# Substitutions in a minibinder against a Maestro HEAT-repeat protein

The target was a Maestro/Maestro-like HEAT-repeats domain-containing protein from Euteleostomi.

Target sequence: MKIKPFLESENDDIRYASILLMGNLSKFGSGEPVFKDQIHNVLVSLLLHLVDPNPQVVKACKFAMRVCAPVVGSEQITAMFQNHLHEDKSLHYGEFINDLTKYLIQDFPGMLNFYHISVIQFFKSNWPEVRAAAAMFIGFLLGNLQQEHFSQLNMATVTKGLVLLLQDSDPVVRAKAAEAMGQFH

Starting binder sequence: MTKEEKEEFLERQLISQAKTSTYIIDKIESADDSEDGEEIRKDAKDELRDMAEYFDYVVDVLLE

The predicted pose of the binder on its target:
């Protein structure tokens, strides 16, 4: 499904509509074979927009992630999405991202190059909440990563991105970038 | 159509389809266990599949 550019629209209604449509179309398996090829790409956008400044977009992200979880192909990830992304629960986002990076390393170790490059694209997001979440994800990924997987990461790109975020206009983004830099050993 | 006009059209289609798919899901979830209810669910699921295929087709045609 060719919906990804709309997930990052500056228009709240377009972000909401694209995320809702994706969840609705996935709910009864109508797009499952085509969607499966793009699930990891879409998942990065949804994950980072769980902190979207628009609460309706957050609600749509929770819905879409619960519905799409089985397509990802990890029982642990499916369980965490379905247990923690209910509309009536507050989300402990830091713990959620930390656990997700552990499961991605465990269940999709060959995807770590993809995930870190994809998340770094969000260091330039229009929303400081999304930029901060991207830095947080990189920090947890680095902190949880075993030595054998470090070669999948472009550390020059990671370092360059985080250094730029240390100069971000938003103080939370700067704090999260500093925390991520602290995971370098 | 200009590139901007194509993008605006796709955005309007996106909003429209988000609303329509929500309505179709409401039909599926409200249908009873009768044979009429099963036909409603079957037709509505086919409608959702057609929407997904149409959106991808429109994106391919209009943005190329």
């Amino acid at each position: 499904m060719k919906i990804k550019p709309f997930l990052e629209s500056e228009n709240d209604d377009i972000r909401y509509a694209s995320i809702l449509l994706m969840g609705n179309l996935s709910k009864f398996g109508s797009g499952e074979p085509v969607f499966k090829d793009q699930i990891h790409n879409v998942l990065v956008s949804l994950l980072l927009h769980l902190v979207d400044p628009n609460p309706q977009v957050v609600k749509a992200c929770k819905f879409a992630m619960r519905v799409c979880a089985p397509v990802v192909g990890s029982e642990q990830i499916t369980a965490m999405f379905q247990n923690h992304l209910h509309e009536d629960k507050s989300l402990h986002y830091g713990e959620f991202i930390n656990d997700l990076t552990k499961y991605l390393i465990q269940d999709f170790p060959g995807m770590l190059n993809f995930y870190h490059i994809s998340v770094i694209q969000f260091f330039k997001s229009n929303w400081p909440e999304v930029r901060a979440a991207a830095a947080m994800f990189i920090g947890f990924l680095l902190g949880n990563l075993q030595q054998e997987h470090f070669s999948q990461l472009n550390m020059a790109t990671v370092t360059k991105g985080l250094v730029l975020l240390l100069q971000d206009s938003d103080p939370v983004v700067r704090a999260k970038a500093a925390e991520a830099m602290g995971q370098f050993h | 159509m200009t590139k901007e006009e194509k993008e605006e059209f796709l955005e309007r289609q996106l909003i429209s389809q988000a609303k329509t798919s929500t309505y179709i899901i409401d039909k599926i979830e409200s249908a009873d266990d009768s044979e009429d209810g099963e036909e409603i669910r079957k037709d509505a699921k086919d409608e959702l599949r057609d929407m997904a295929e149409y959106f991808d087709y429109v994106v391919d045609v209009l943005l190329e």

Nothing here was measured, as all structures and outcomes were computed predictions.

1. I'd call E53R a predicted winner for binding the target. Neither Glu53 nor Arg53, on the binder's second helix, held a steady contact with the target, and binder Phe55 lost its contact with target Phe6. The contacts did not explain the gain, but this mutant became the working design.

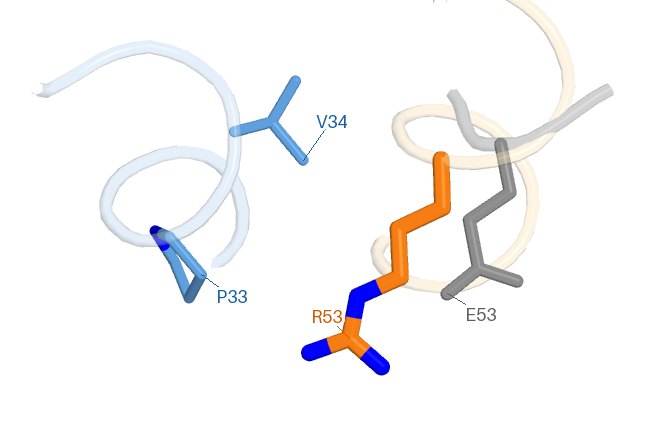
E53R with target Pro33 and Val34, showing the old side chain in gray, the new one in orange and target residues in blue. These views use one predicted model apiece and draw its polar contacts as dashes; some don't hold up in repeat predictions, and the text doesn't count them.

2. Swapping in L10I/E11Q/I28Q/E29F left a far weaker predicted binder, which could not be placed reliably on the target. Along the binder's first helix, Leu10 and Glu11 had rested against target Phe6, Ile28 had met target Phe28, and Glu29 had paired with target Lys27. Phenylalanine cannot form that salt bridge, although any of the substitutions could have contributed.

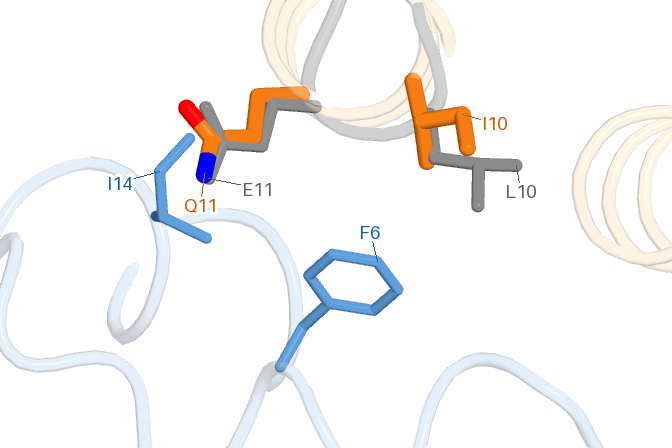
E11Q and L10I with target Phe6 and Ile14.

3. By the model's reckoning, the L14F/R49I mutant bound far more weakly than the working design, and its position was uncertain. Binder Leu14 had nestled among target Ile3, Phe6 and Ser18, whereas Arg49 had only grazed target Ser30. An aromatic ring may have been too bulky at position 14, but it was never tested alone.

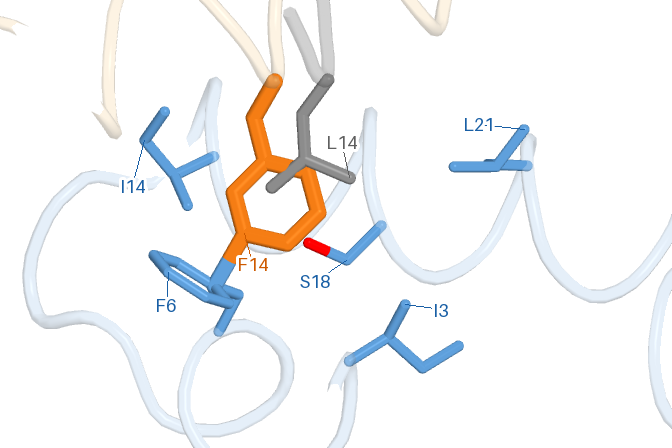
L14F among target Ile3, Phe6, Ile14, Ser18 and Leu21.

4. I'd call S21D/E29P/K45M/R49K a heavy loser for predicted binding, with no dependable complex to inspect. Binder Ser21 had hydrogen-bonded to target Asn24, Glu29 had formed the salt bridge to target Lys27, and Lys45 had lain against target Phe28. Proline removed the charge at position 29 and may also have distorted the first helix.

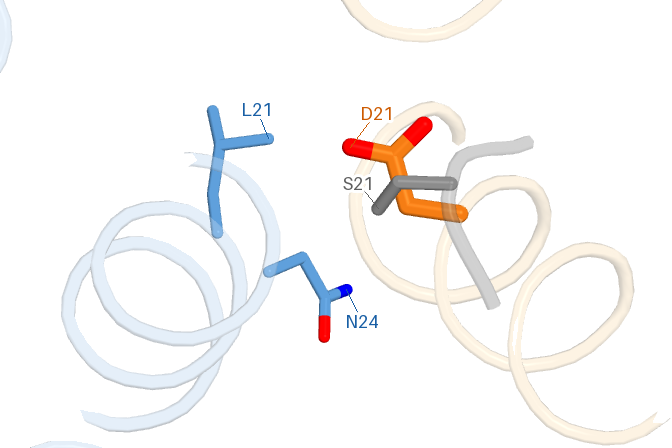
S21D beside target Leu21 and Asn24.

5. Swapping in A18Y/S21K/D56L/V59Q weakened predicted binding greatly and left the binding mode unresolved. The binder's small Ala18 and Ser21 had fitted against target Ala17 and Asn24, where much larger side chains plausibly lacked room. On the second helix, leucine could not reproduce a side-chain hydrogen bond from Asp56 to the backbone of target Met1, and glutamine replaced a valine that had touched target Lys2.

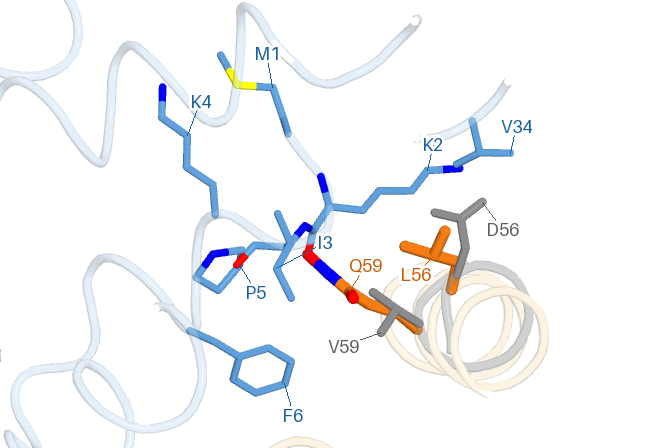
V59Q and D56L with target Met1 through Phe6 and Val34.

6. By the model's reckoning, A18V/I25H was a far weaker binder than the working design. Binder Ala18 had faced target Ala17, and Ile25 had lain across target Asn24, Lys27 and Phe28. The mutant added branching at one site and a polar ring at the other, but without a trustworthy structure neither effect could be traced.

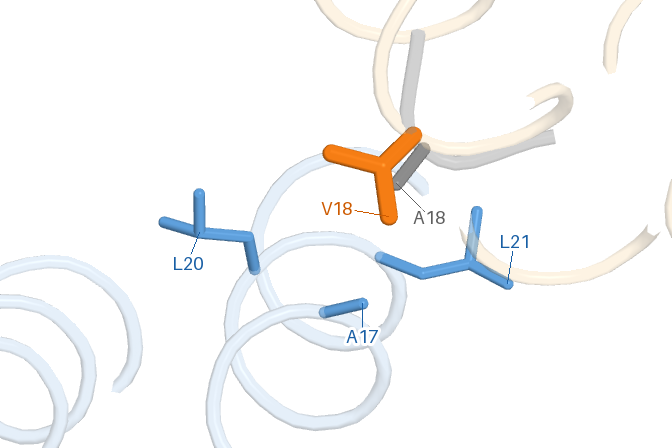
A18V with target Ala17, Leu20 and Leu21.

7. I'd call A52S neutral for predicted binding. Ala52, on the binder's second helix, had packed against target Leu25, while serine only brushed target Leu25 and Met1. Binder Arg49 gained a salt bridge to target Glu32, and Glu11 lost contact with target Phe6. These shifts may have offset one another, and the working design still carried only E53R.

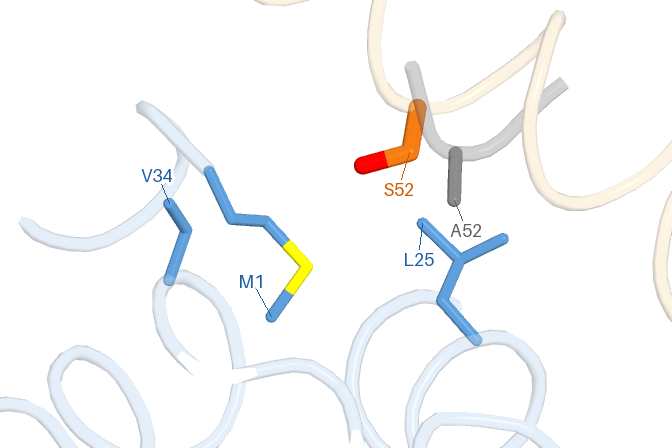
A52S with target Met1, Leu25 and Val34.

8. Swapping in A18V alone left a weaker predicted binder. Valine kept alanine's contact with target Ala17 and also reached target Leu20 and Leu21, the latter newly touched by binder Leu14 as well. More contact did not help, perhaps because the branched side chain crowded a close approach between helices. The steeper fall in mutant 6 suggested that I25H had done additional harm there.

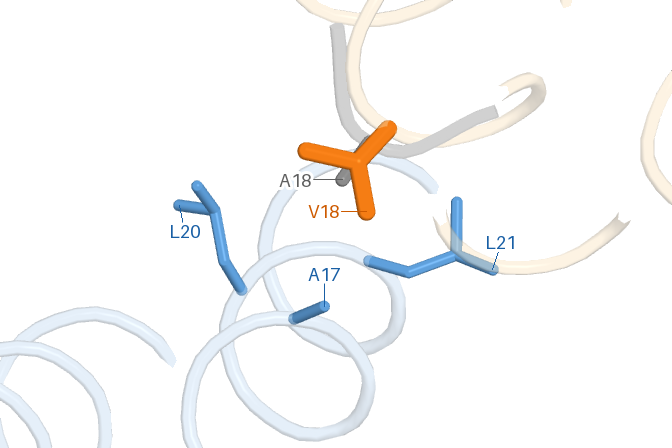
A18V beside target Ala17, Leu20 and Leu21.

9. By the model's reckoning, R49N/R53V/F55H/D56E bound far more weakly than the working design and had no convincing placement. Of these second-helix binder residues, Phe55 had leaned on target Leu21 and Asp56 had engaged target Met1 and Val34, while the arginines made little or no contact. That made positions 55 and 56 plausible causes, though mutant 1 had shown that position 53 could also matter.

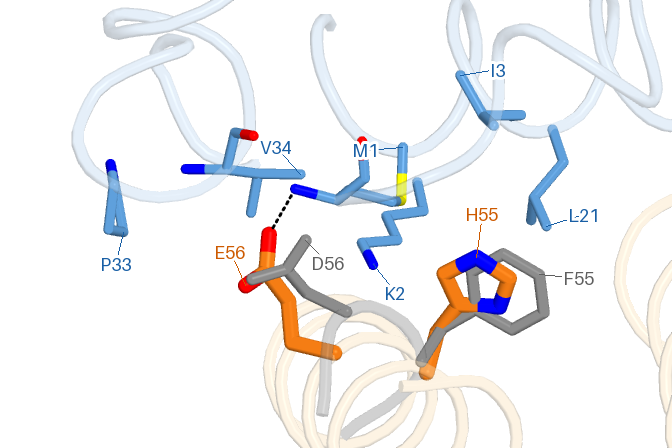
D56E and F55H with target Met1, Lys2, Ile3, Leu21, Pro33 and Val34.

10. I'd call F55T a loser for predicted binding, by a wide margin. The ring of binder Phe55 had reached target Leu21, whereas threonine merely skimmed target Ile3. Binder Leu14 also lost target Ser18, although Leu48 picked up target Phe28. In this working design, the ring apparently supplied packing that its neighbours could not replace.

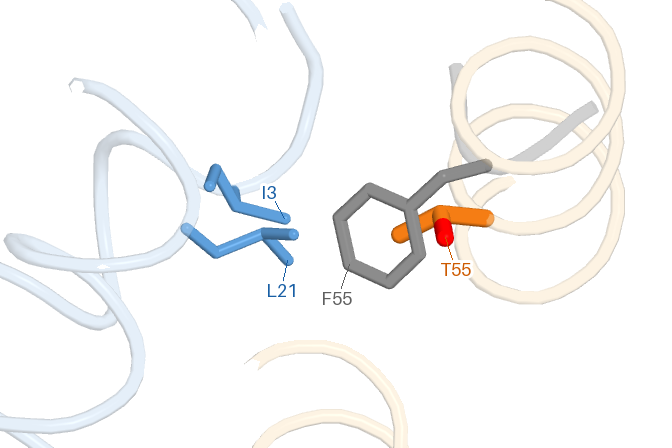
F55T with target Ile3 and Leu21.

11. Swapping in L10T/Q17V/A18I/E29L left a much weaker predicted binder with no reliable orientation. Binder Leu10, Gln17 and Ala18 had met target Phe6, Leu21 and Ala17, respectively. Branching at position 18 echoed mutant 8, and leucine could not replace the salt bridge from Glu29 to target Lys27, but the individual costs were unknown.

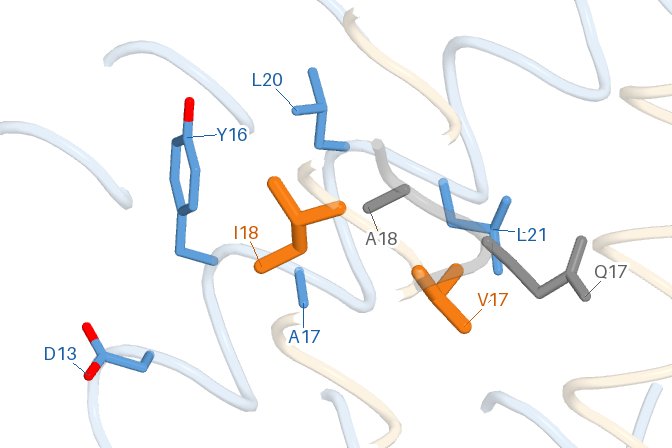
A18I and Q17V with target Asp13, Tyr16, Ala17, Leu20 and Leu21.

12. By the model's reckoning, E11D/I25T/I28V/D56E was far weaker at binding than the working design. The binder's shorter Asp11 lost target Phe6 and Thr25 lost target Lys27, while Val28 still reached target Phe28. The longer Glu56 gave up the hydrogen bond to the backbone of target Met1, suggesting that reach mattered even with charge preserved. New contacts from binder Leu48 and Phe55 to target Phe28 and Phe6 did not compensate.

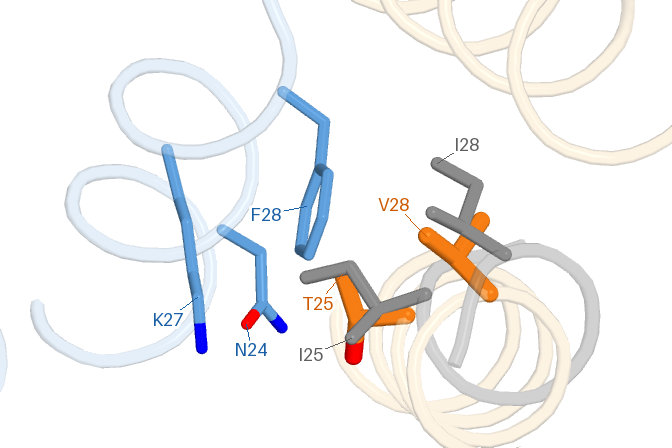
I25T and I28V with target Asn24, Lys27 and Phe28.

13. I'd call L14I/M51I a predicted winner, and it joined E53R in the working design. At binder position 14, isoleucine kept leucine's contacts with target Phe6 and Ser18 and traded target Ile3 for Ala17. Binder Ile51 sat against target Leu25, as methionine had. Either isoleucine may have fitted its largely nonpolar patch more snugly, so the credit could not be assigned.

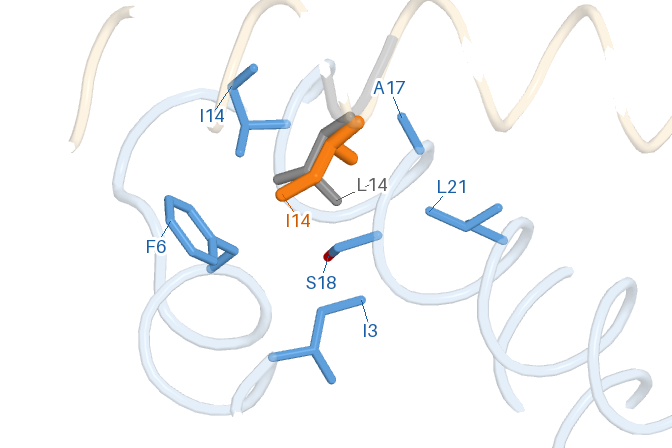
L14I among target Ile3, Phe6, Ile14, Ala17, Ser18 and Leu21.

14. Swapping in E7M/Q13L/I25N/R41K gave a stronger predicted binder, and all four substitutions were carried forward. Binder Met7 packed against target Phe6, which glutamate had scarcely reached. Where Ile25 had simply rested against target Asn24 and Lys27, Asn25 hydrogen-bonded to the side chain and backbone of target Asn24 and touched target Phe28. Binder positions 13 and 41 had no lasting contacts before or after. Elsewhere, binder Phe55 gained target Lys2 and Phe6, Leu48 gained target Leu25, and Asp56 lost target Val34. The amide pairing and methionine packing were plausible contributors, though neither was isolated.

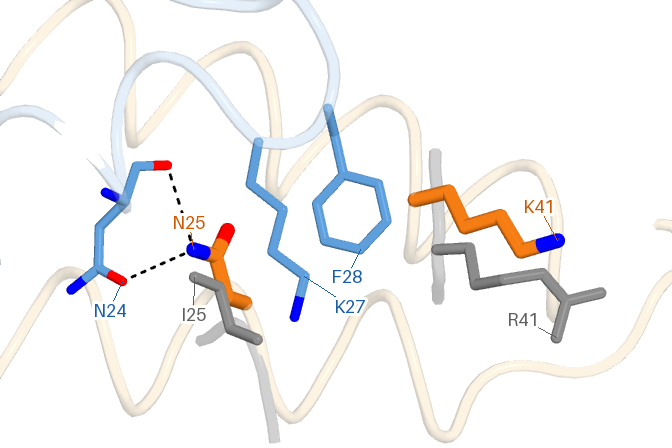
I25N and R41K with target Asn24, Lys27 and Phe28.

15. By the model's reckoning, F55T/E64N was about as good a binder as the working design, and it was not kept. Binder Phe55 had covered target Met1, Lys2, Ile3 and Phe6, while threonine only grazed Ile3. Binder Asn64 lost glutamate's faint contact with target Lys2. However, binder Val59 and Leu63 now met target Phe6, and Asp60 lay against target Lys2. This repacking may explain the contrast with mutant 10, whether it arose from E64N or from the substitutions adopted since.

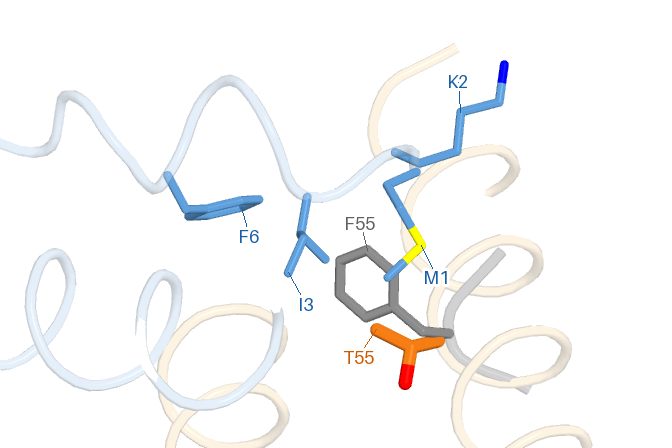
F55T with target Met1, Lys2, Ile3 and Phe6.

16. I'd call I15V/D36I/E39A/D46Q neutral for predicted binding, and the working design stayed as it was. Binder Ile15 had packed against target Ile14, whereas valine lightly touched target Ile14 and Ala17. The second-helix positions had no steady target contact in either form, which may be why removing their charges was tolerated.

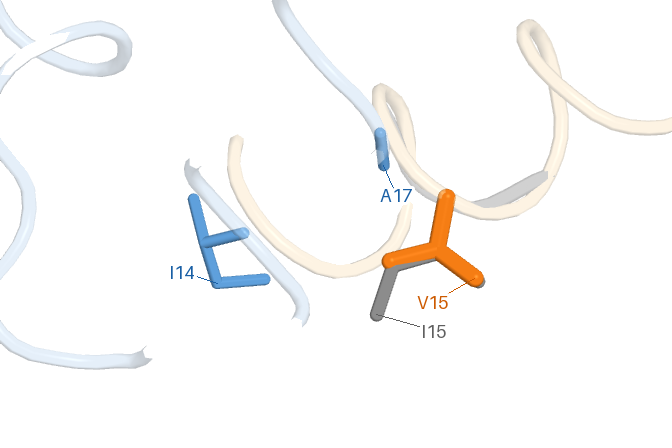
I15V beside target Ile14 and Ala17.

The best design was mutant 14, which carried E7M/Q13L/L14I/I25N/R41K/M51I/E53R. It had a confidently modelled interface and was predicted to bind far better than the starting binder.

Final binder sequence: MTKEEKMEFLERLIISQAKTSTYINDKIESADDSEDGEEIKKDAKDELRDIARYFDYVVDVLLE

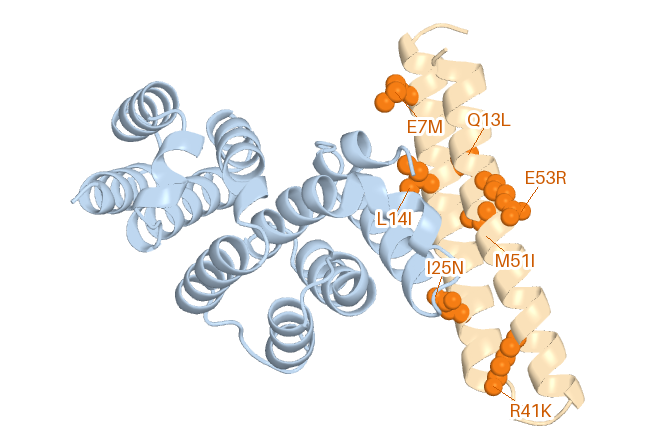
The final complex, with the target in pale blue, the binder in pale orange and side chains that differ from the start as orange spheres.

The predictions favored a first helix with nonpolar side chains around target Phe6, supplied by binder Met7, Leu10 and Ile14, and a small Ala18 opposite target Ala17. Further along, they favored neutral hydrogen-bonding groups around target Asn24, from binder Ser21, Thr22 and Asn25. Binder Ile28 covered target Phe28, and the acidic Glu29 paired with target Lys27.

On the second helix, the favored design placed aliphatic Leu48 and Ile51 against target Leu25, and acidic Asp56 and Asp60 against target Lys2. Binder Arg53 was preferred to glutamate despite lacking a steady contact. An aromatic residue was the safer choice at position 55, although its importance depended on the surrounding sequence.

The clearest thing to avoid was added bulk at binder position 18. With less certainty, because these substitutions came in groups, the predictions also disfavored a ring at position 14 or 25, a charge at 21, and replacement of Glu29 or Asp56.